The target is a SCO1 family electron transport protein.

Target sequence: MKNTSFNIILLIFTLTLVACSNGKIESNISATVADFEFTDQHNETFSSEQLKGDWWIAYFFYTNCKMVCPQTTANIVNVQATLRDAGMTPPIIGFSVDPDFDTPAVLQDFAAIYDANFENMTFLTGYDFDKIKELSNKSFKTVLDGGGPEDHVYAHSTSFFLINPKGEVIKRYDGLSKLDYENLIADAKKVM

Starting minibinder sequence: SLREEIIEILRAEAKEAVKAATYYWDRMYYDDDKDSDDYYYNRAMMYYYWGRFDALFRAIAALR

The predicted pose of the binder on its target:
Amino acid sequence: MKNTSFNIILLIFTLTLVACSNGKIESNISATVADFEFTDQHNETFSSEQLKGDWWIAYFFYTNCKMVCPQTTANIVNVQATLRDAGMTPPIIGFSVDPDFDTPAVLQDFAAIYDANFENMTFLTGYDFDKIKELSNKSFKTVLDGGGPEDHVYAHSTSFFLINPKGEVIKRYDGLSKLDYENLIADAKKVM
Amino acid sequence: SLREEIIEILRAEAKEAVKAATYYWDRMYYDDDKDSDDYYYNRAMMYYYWGRFDALFRAIAALR
Repeated sequence: MKNTSFNIILLIFTLTLVACSNGKIESNISATVADFEFTDQHNETFSSEQLKGDWWIAYFFYTNCKMVCPQTTANIVNVQATLRDAGMTPPIIGFSVDPDFDTPAVLQDFAAIYDANFENMTFLTGYDFDKIKELSNKSFKTVLDGGGPEDHVYAHSTSFFLINPKGEVIKRYDGLSKLDYENLIADAKKVM
Repeated sequence: SLREEIIEILRAEAKEAVKAATYYWDRMYYDDDKDSDDYYYNRAMMYYYWGRFDALFRAIAALR
């Protein structure tokens, strides 16, 4: 009887230690980013290997989005600037969901208009739609769908994602809500 | 070149359109009364500046 109770207490203690593996951040998603090798806005190869060992932030976008997508880009650039003012420059990755239209040259113009800083913000293309749909669905647990590449109208997540140094997606935030992406900034300060 | 100079002007105008759209987004999105005259004014202005950005961005793409 006593040995059984002691073993239960030890098991509970070890379980709580494992649950704290992501530092002080309460996770709301559990997924792993598949390895990728894509093309950046400078027409250079960008590998997911470059992100291993770092906390990083991701979002999905496309330049022809005429609804709320423009606001998520304005907001992620504000997140970048706010983190920089606090001394933090984590990699921030934008995945285009419209790679046929969003060429590296288009991405450079887009980023310049939003005042994105390429020091730590990278916009990715160089894949087909099926590849980014698979990444969105399997690695970020989000729906990505569209009417096809010729109409350039897509349904995609407006969330910001926090990824740990092991490539695990641990938290998503509403990219349209300042109150919620301020939580992203607060969480970054805990671990970066 | 003249082409690059025109693109730079259009980029500057597109940047101002994005700033204006963001201003009106914030006012619209955080308005507690989604049936007020202020809500609809801010929504209309937001859509106006998003449309202006879209037109300018398309013009830049056409000049490339």

All structures and binding outcomes here are predicted by computation, not measured in a laboratory.

## Design 1

Problem: The parent sequence, meaning the best binder so far, receives W25T+F57I. Its W25 touches target V68, Q71 and L176, and its F57 touches target T63, V106, D109, F110 and I113. What do smaller side chains do?

Solution: The design scores far below the parent. T25 touches only Q71, adding a hydrogen bond, and I57 keeps just T63 and F110. Lost nonpolar packing is the likely cost.

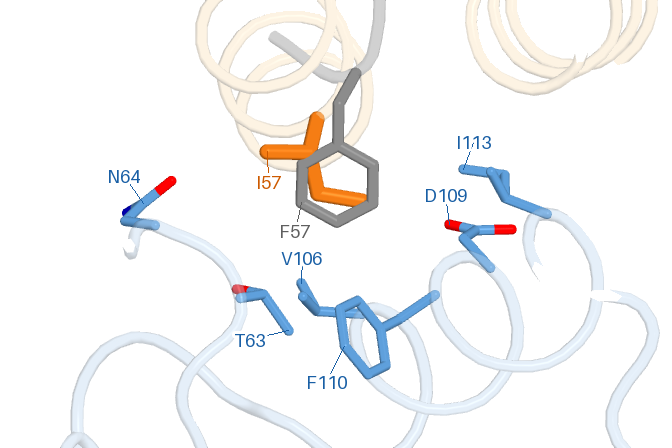
F57I, with the old side chain gray, the new one orange, and target residues including T63, F110 and I113 blue. Each close-up shows one of several predicted models, with close polar atoms joined by dashes; the description keeps to bonds found in a majority of the models.

## Design 2

Problem: Binder Y29 rests on target S177, and binder W50 on target M67, P70 and Q71. How does Y29E+W50Q fare?

Solution: It scores level with the parent and is not kept. E29 grazes L176, while Q50 only brushes its old neighbors and K66. The contacts do not explain why thinner packing is tolerated.

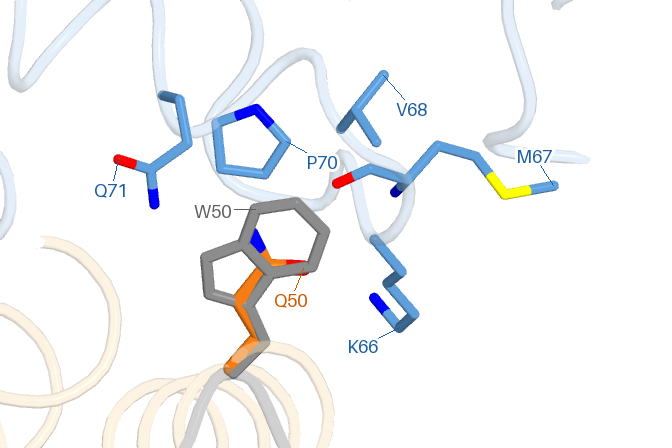
W50Q beside target M67, P70 and Q71.

## Design 3

Problem: W50H+I60K changes that same tryptophan and the binder isoleucine lying against target D109. What follows?

Solution: The score falls far below the parent's, with no reliable bound structure. Lysine might seem suited to an aspartate, but neither replacement can be judged alone.

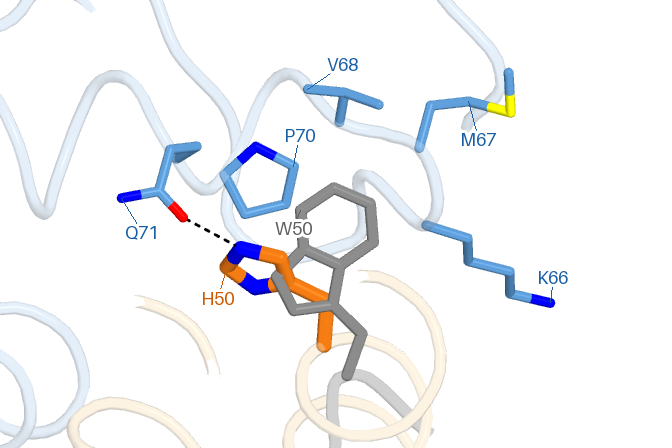
W50H near target M67, P70 and Q71.

## Design 4

Problem: What if the isoleucine beside target D109 and the ring on target F110 and I113 change together, in F57S+I60K?

Solution: This lands far below the parent, without a dependable placement. Serine probably cannot cover the nonpolar patch, though I60K may also contribute.

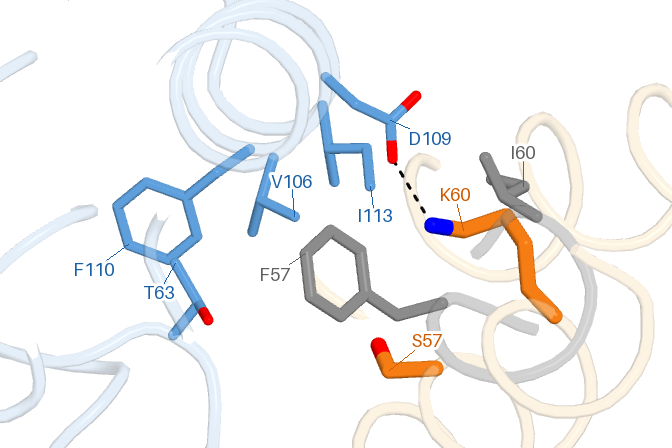
F57S+I60K facing target D109, F110 and I113.

## Design 5

Problem: On the binder's second helix, Y40 has no steady target contact, while F53 touches target F110, I113 and Y114. What does Y40K+F53Y do?

Solution: It scores above the parent sequence and takes its place. K40 makes no steady contact, and Y53 keeps I113 and Y114. Binder D26 gains a salt bridge to target K178, while binder D54 loses one to target K66. Either replacement could account for the gain.

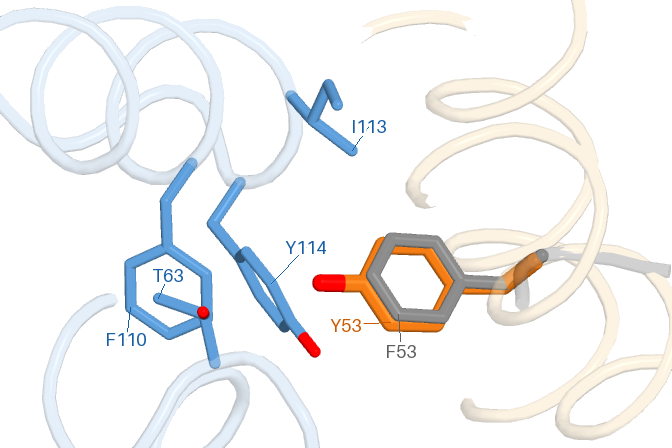
F53Y beside target F110, I113 and Y114.

## Design 6

Problem: On the binder's first helix, A14 sits against target I113 and A21 grazes target Q71. How does the bulkier A14M+A21I compare?

Solution: Its score is far below the parent's, and its position on the target is uncertain. One or both sites may lack room for a larger side chain.

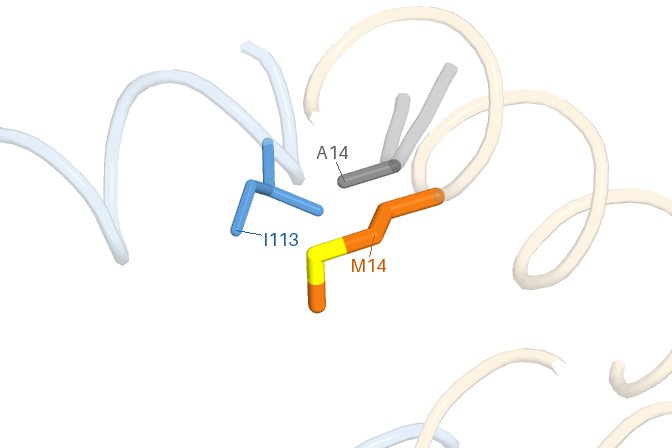
A14M next to target I113.

## Design 7

Problem: Binder Y30 lightly touches target K178, and binder R64 forms a salt bridge with target D109. What comes of Y30F+R64Q?

Solution: The pair scores far below the parent, yielding no trustworthy complex. Losing the charge pair is a plausible cause, although the missing tyrosine hydroxyl could matter.

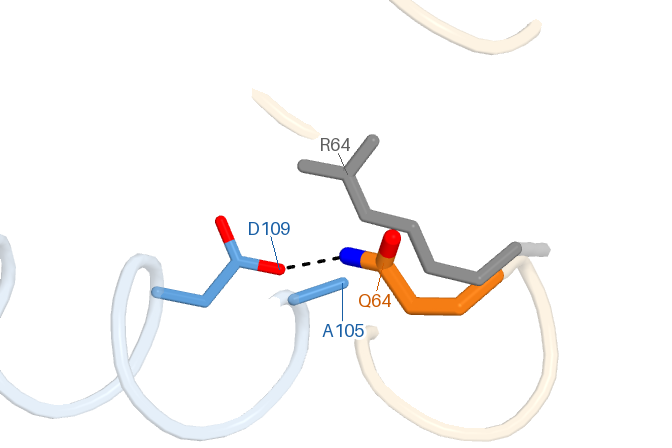
R64Q near target A105 and D109.

## Design 8

Problem: Binder Y29 now contacts target S177 and K178 and hydrogen-bonds to the L179 backbone, while binder A55 has no steady partner. Where does Y29E+A55R land?

Solution: Above the parent, so both replacements carry forward. E29 hydrogen-bonds to the K178 backbone, and R55 finds no steady partner. Binder Y53 gains packing on target P70 and a hydrogen bond to target Y114. Glutamate may suit the lysine-bearing loop, but its effect is not isolated.

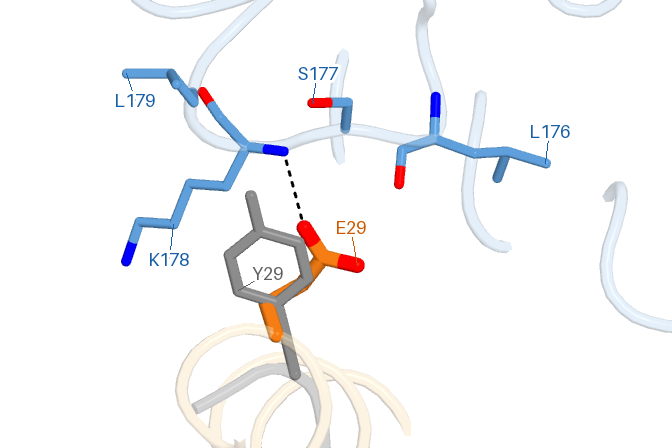
Y29E along target L176, S177, K178 and L179.

## Design 9

Problem: Binder M46 brushes target V68 and Q71, and Y53 holds target P70, I113 and Y114. What does M46Y+Y53F bring?

Solution: It scores below the parent. Y46 hydrogen-bonds to the target's M67 backbone. F53 regains F110 but loses P70 and the hydrogen bond to Y114, and binder W25 shifts off target N75, K178 and Y181. Together with design 5, this suggests that the hydroxyl at 53 helps.

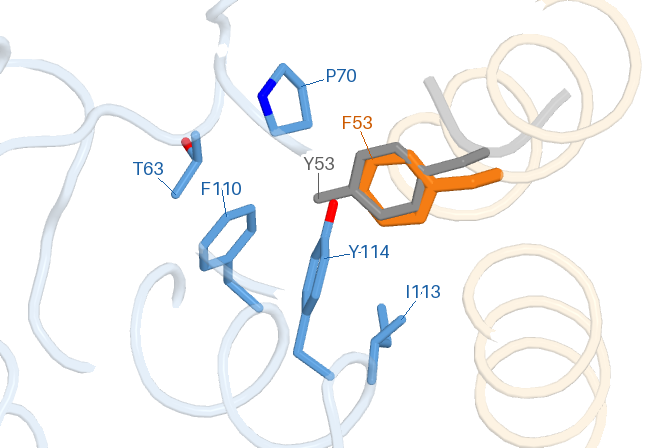
Y53F among target P70, F110, I113 and Y114.

## Design 10

Problem: Binder W50 lies on target P70, Q71 and Y114, hydrogen-bonding to Q71, while R64 pairs with target D109. How does W50L+R64Y do?

Solution: The design drops far below the parent, with no credible bound arrangement. Leucine cannot make that hydrogen bond, nor tyrosine the salt bridge. Since design 2 tolerates losing the tryptophan, position 64 is a reasonable suspect.

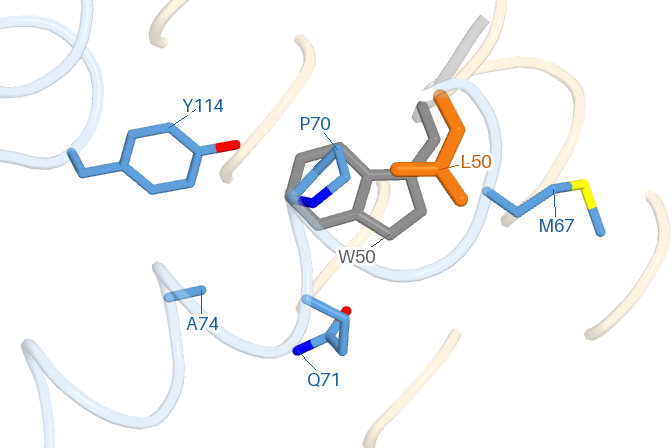
W50L facing target P70, Q71 and Y114.

## Design 11

Problem: Binder E29 hydrogen-bonds to the target's K178 backbone, and F57 spans the patch around target F110. What is the effect of E29Q+F57L?

Solution: The score comes in below the parent's. Q29 keeps the hydrogen bond and leans on K178, but L57 retains only T63. As with isoleucine, the likely problem is reduced coverage, though the lost charge at 29 may count too.

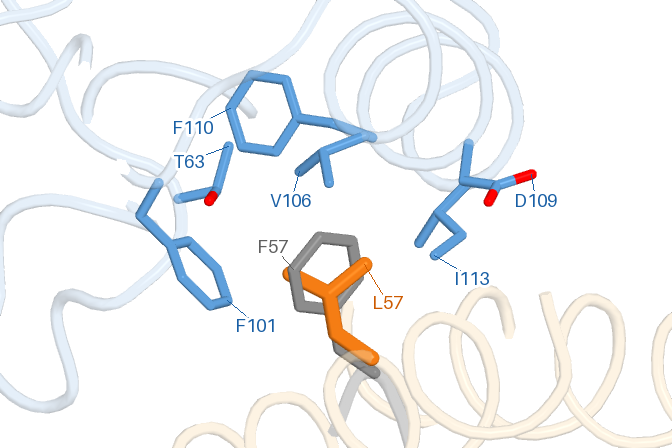
F57L beside target T63, V106, F110 and I113.

## Design 12

Problem: Binder D26 has its salt bridge to target K178, and M46 grazes target V68 and Q71. What happens with D26F+M46F?

Solution: It scores far below the parent. F26 rests on K178 and F46 on V68, but the salt bridge disappears. Binder W25 also loses target K178 and Y181, and W50 loses its hydrogen bond to Q71. The new packing apparently cannot repay these losses.

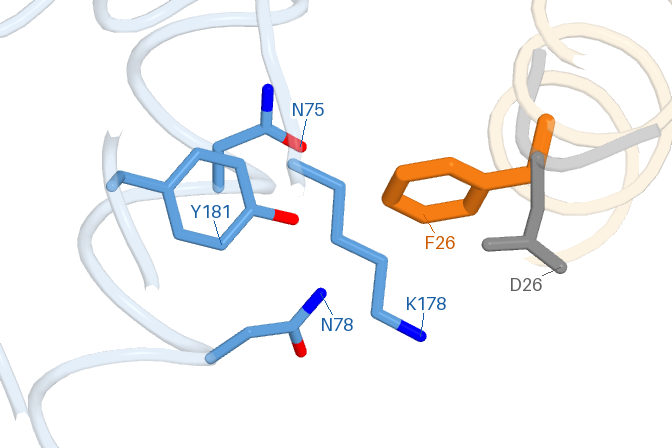
D26F near target K178 and Y181.

## Design 13

Problem: Binder T22 skims target Q71 and A74, while D31, in a binder loop, has no steady contact. How does T22Q+D31E compare?

Solution: It roughly ties with the parent, which stays. Q22 hydrogen-bonds to Q71 and N75, and E31 makes no steady contact. The new bonds may merely replace bonds to water.

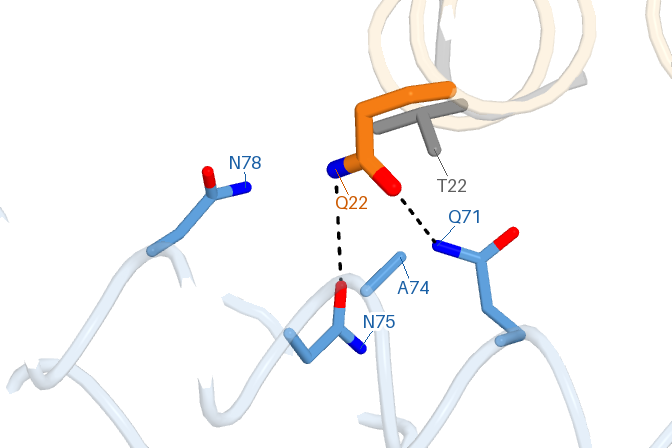
T22Q beside target Q71 and N75.

## Design 14

Problem: Neither R43 nor A59, both on the binder's second helix, steadily touches the target. What does R43E+A59P do?

Solution: It scores above the parent and is adopted. Neither new residue makes steady contact. Binder D26 gains packing on target K178 and binder A61 on target F101, while F57 loses V106 and D109. Proline usually disturbs helices and might reshape this one, but the contacts leave the gain unexplained.

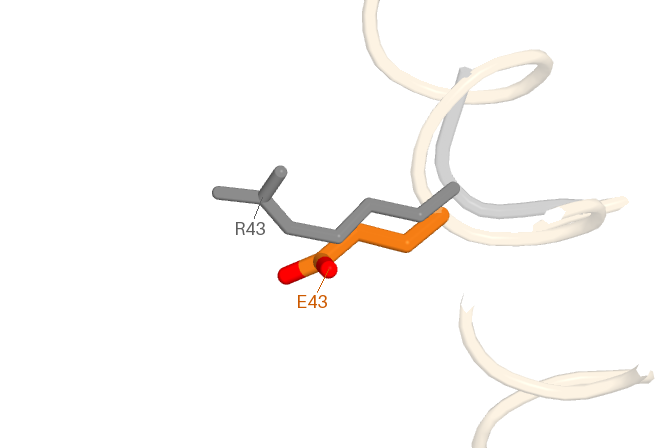
R43E, with no target residue close enough to be drawn.

## Design 15

Problem: Binder R58 sits near the like-charged target K66, and R64 pairs with target D109. What results from R58Q+R64Y?

Solution: The score is far below the parent's. Q58 hydrogen-bonds to target N64, while Y64 contacts target A105 and hydrogen-bonds to D109. Binder R11 loses its packing on target I113. These neutral contacts probably cannot replace the salt bridge, consistent with designs 7 and 10, though each has a second replacement.

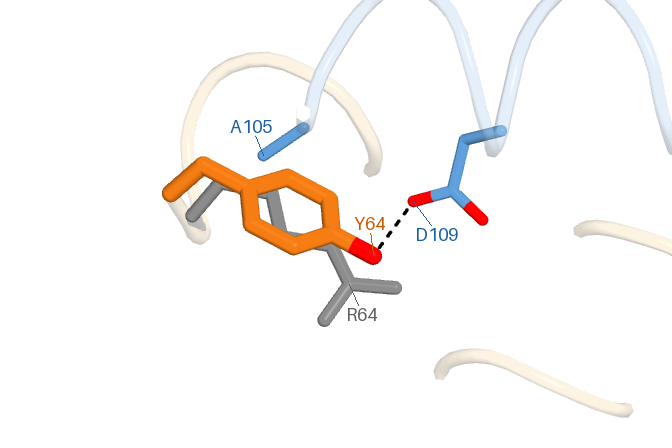
R64Y against target A105 and D109.

## What the target favors

The best is design 14, which scores far above the start, has a confidently predicted interface, and carries Y29E+Y40K+R43E+F53Y+A55R+A59P.

Final sequence: SLREEIIEILRAEAKEAVKAATYYWDRMEYDDDKDSDDYKYNEAMMYYYWGRYDRLFRPIAALR

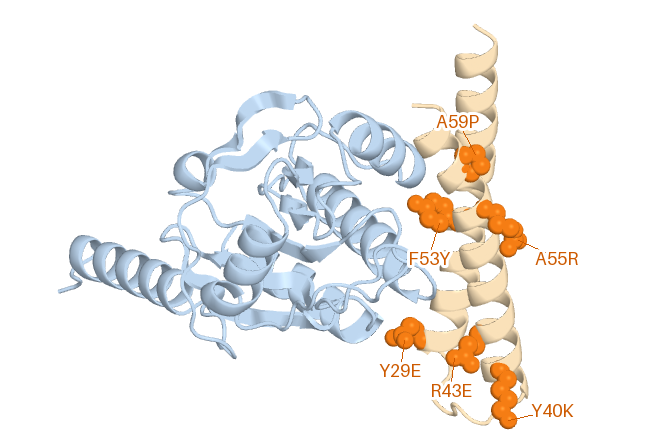
The final complex, with the target pale blue, the binder pale orange, and side chains that differ from the start as orange spheres.

Because replacements come in pairs, preferences at single positions are inferences. The predictions favor an aromatic center on the binder: F57 on target T63, F110 and I113, Y53 hydrogen-bonded to target Y114, and W25 reaching from target Q71 to Y181. Binder W50 covers target P70 and Q71, although glutamine is tolerated there alongside Y29E.

Around that center, they favor complementary charges: binder R11 and R64 with target D109, binder K15 with target D115, and binder D26 and E29 near target K178.

The predictions disfavor designs that shrink binder position 57, remove arginine from 64, put lysine at 60 or an aromatic ring at 46, or enlarge both 14 and 21. Extra hydrogen bonds do not guarantee stronger predicted binding, and positions without target contacts are worth exploring, since every improving pair includes at least one.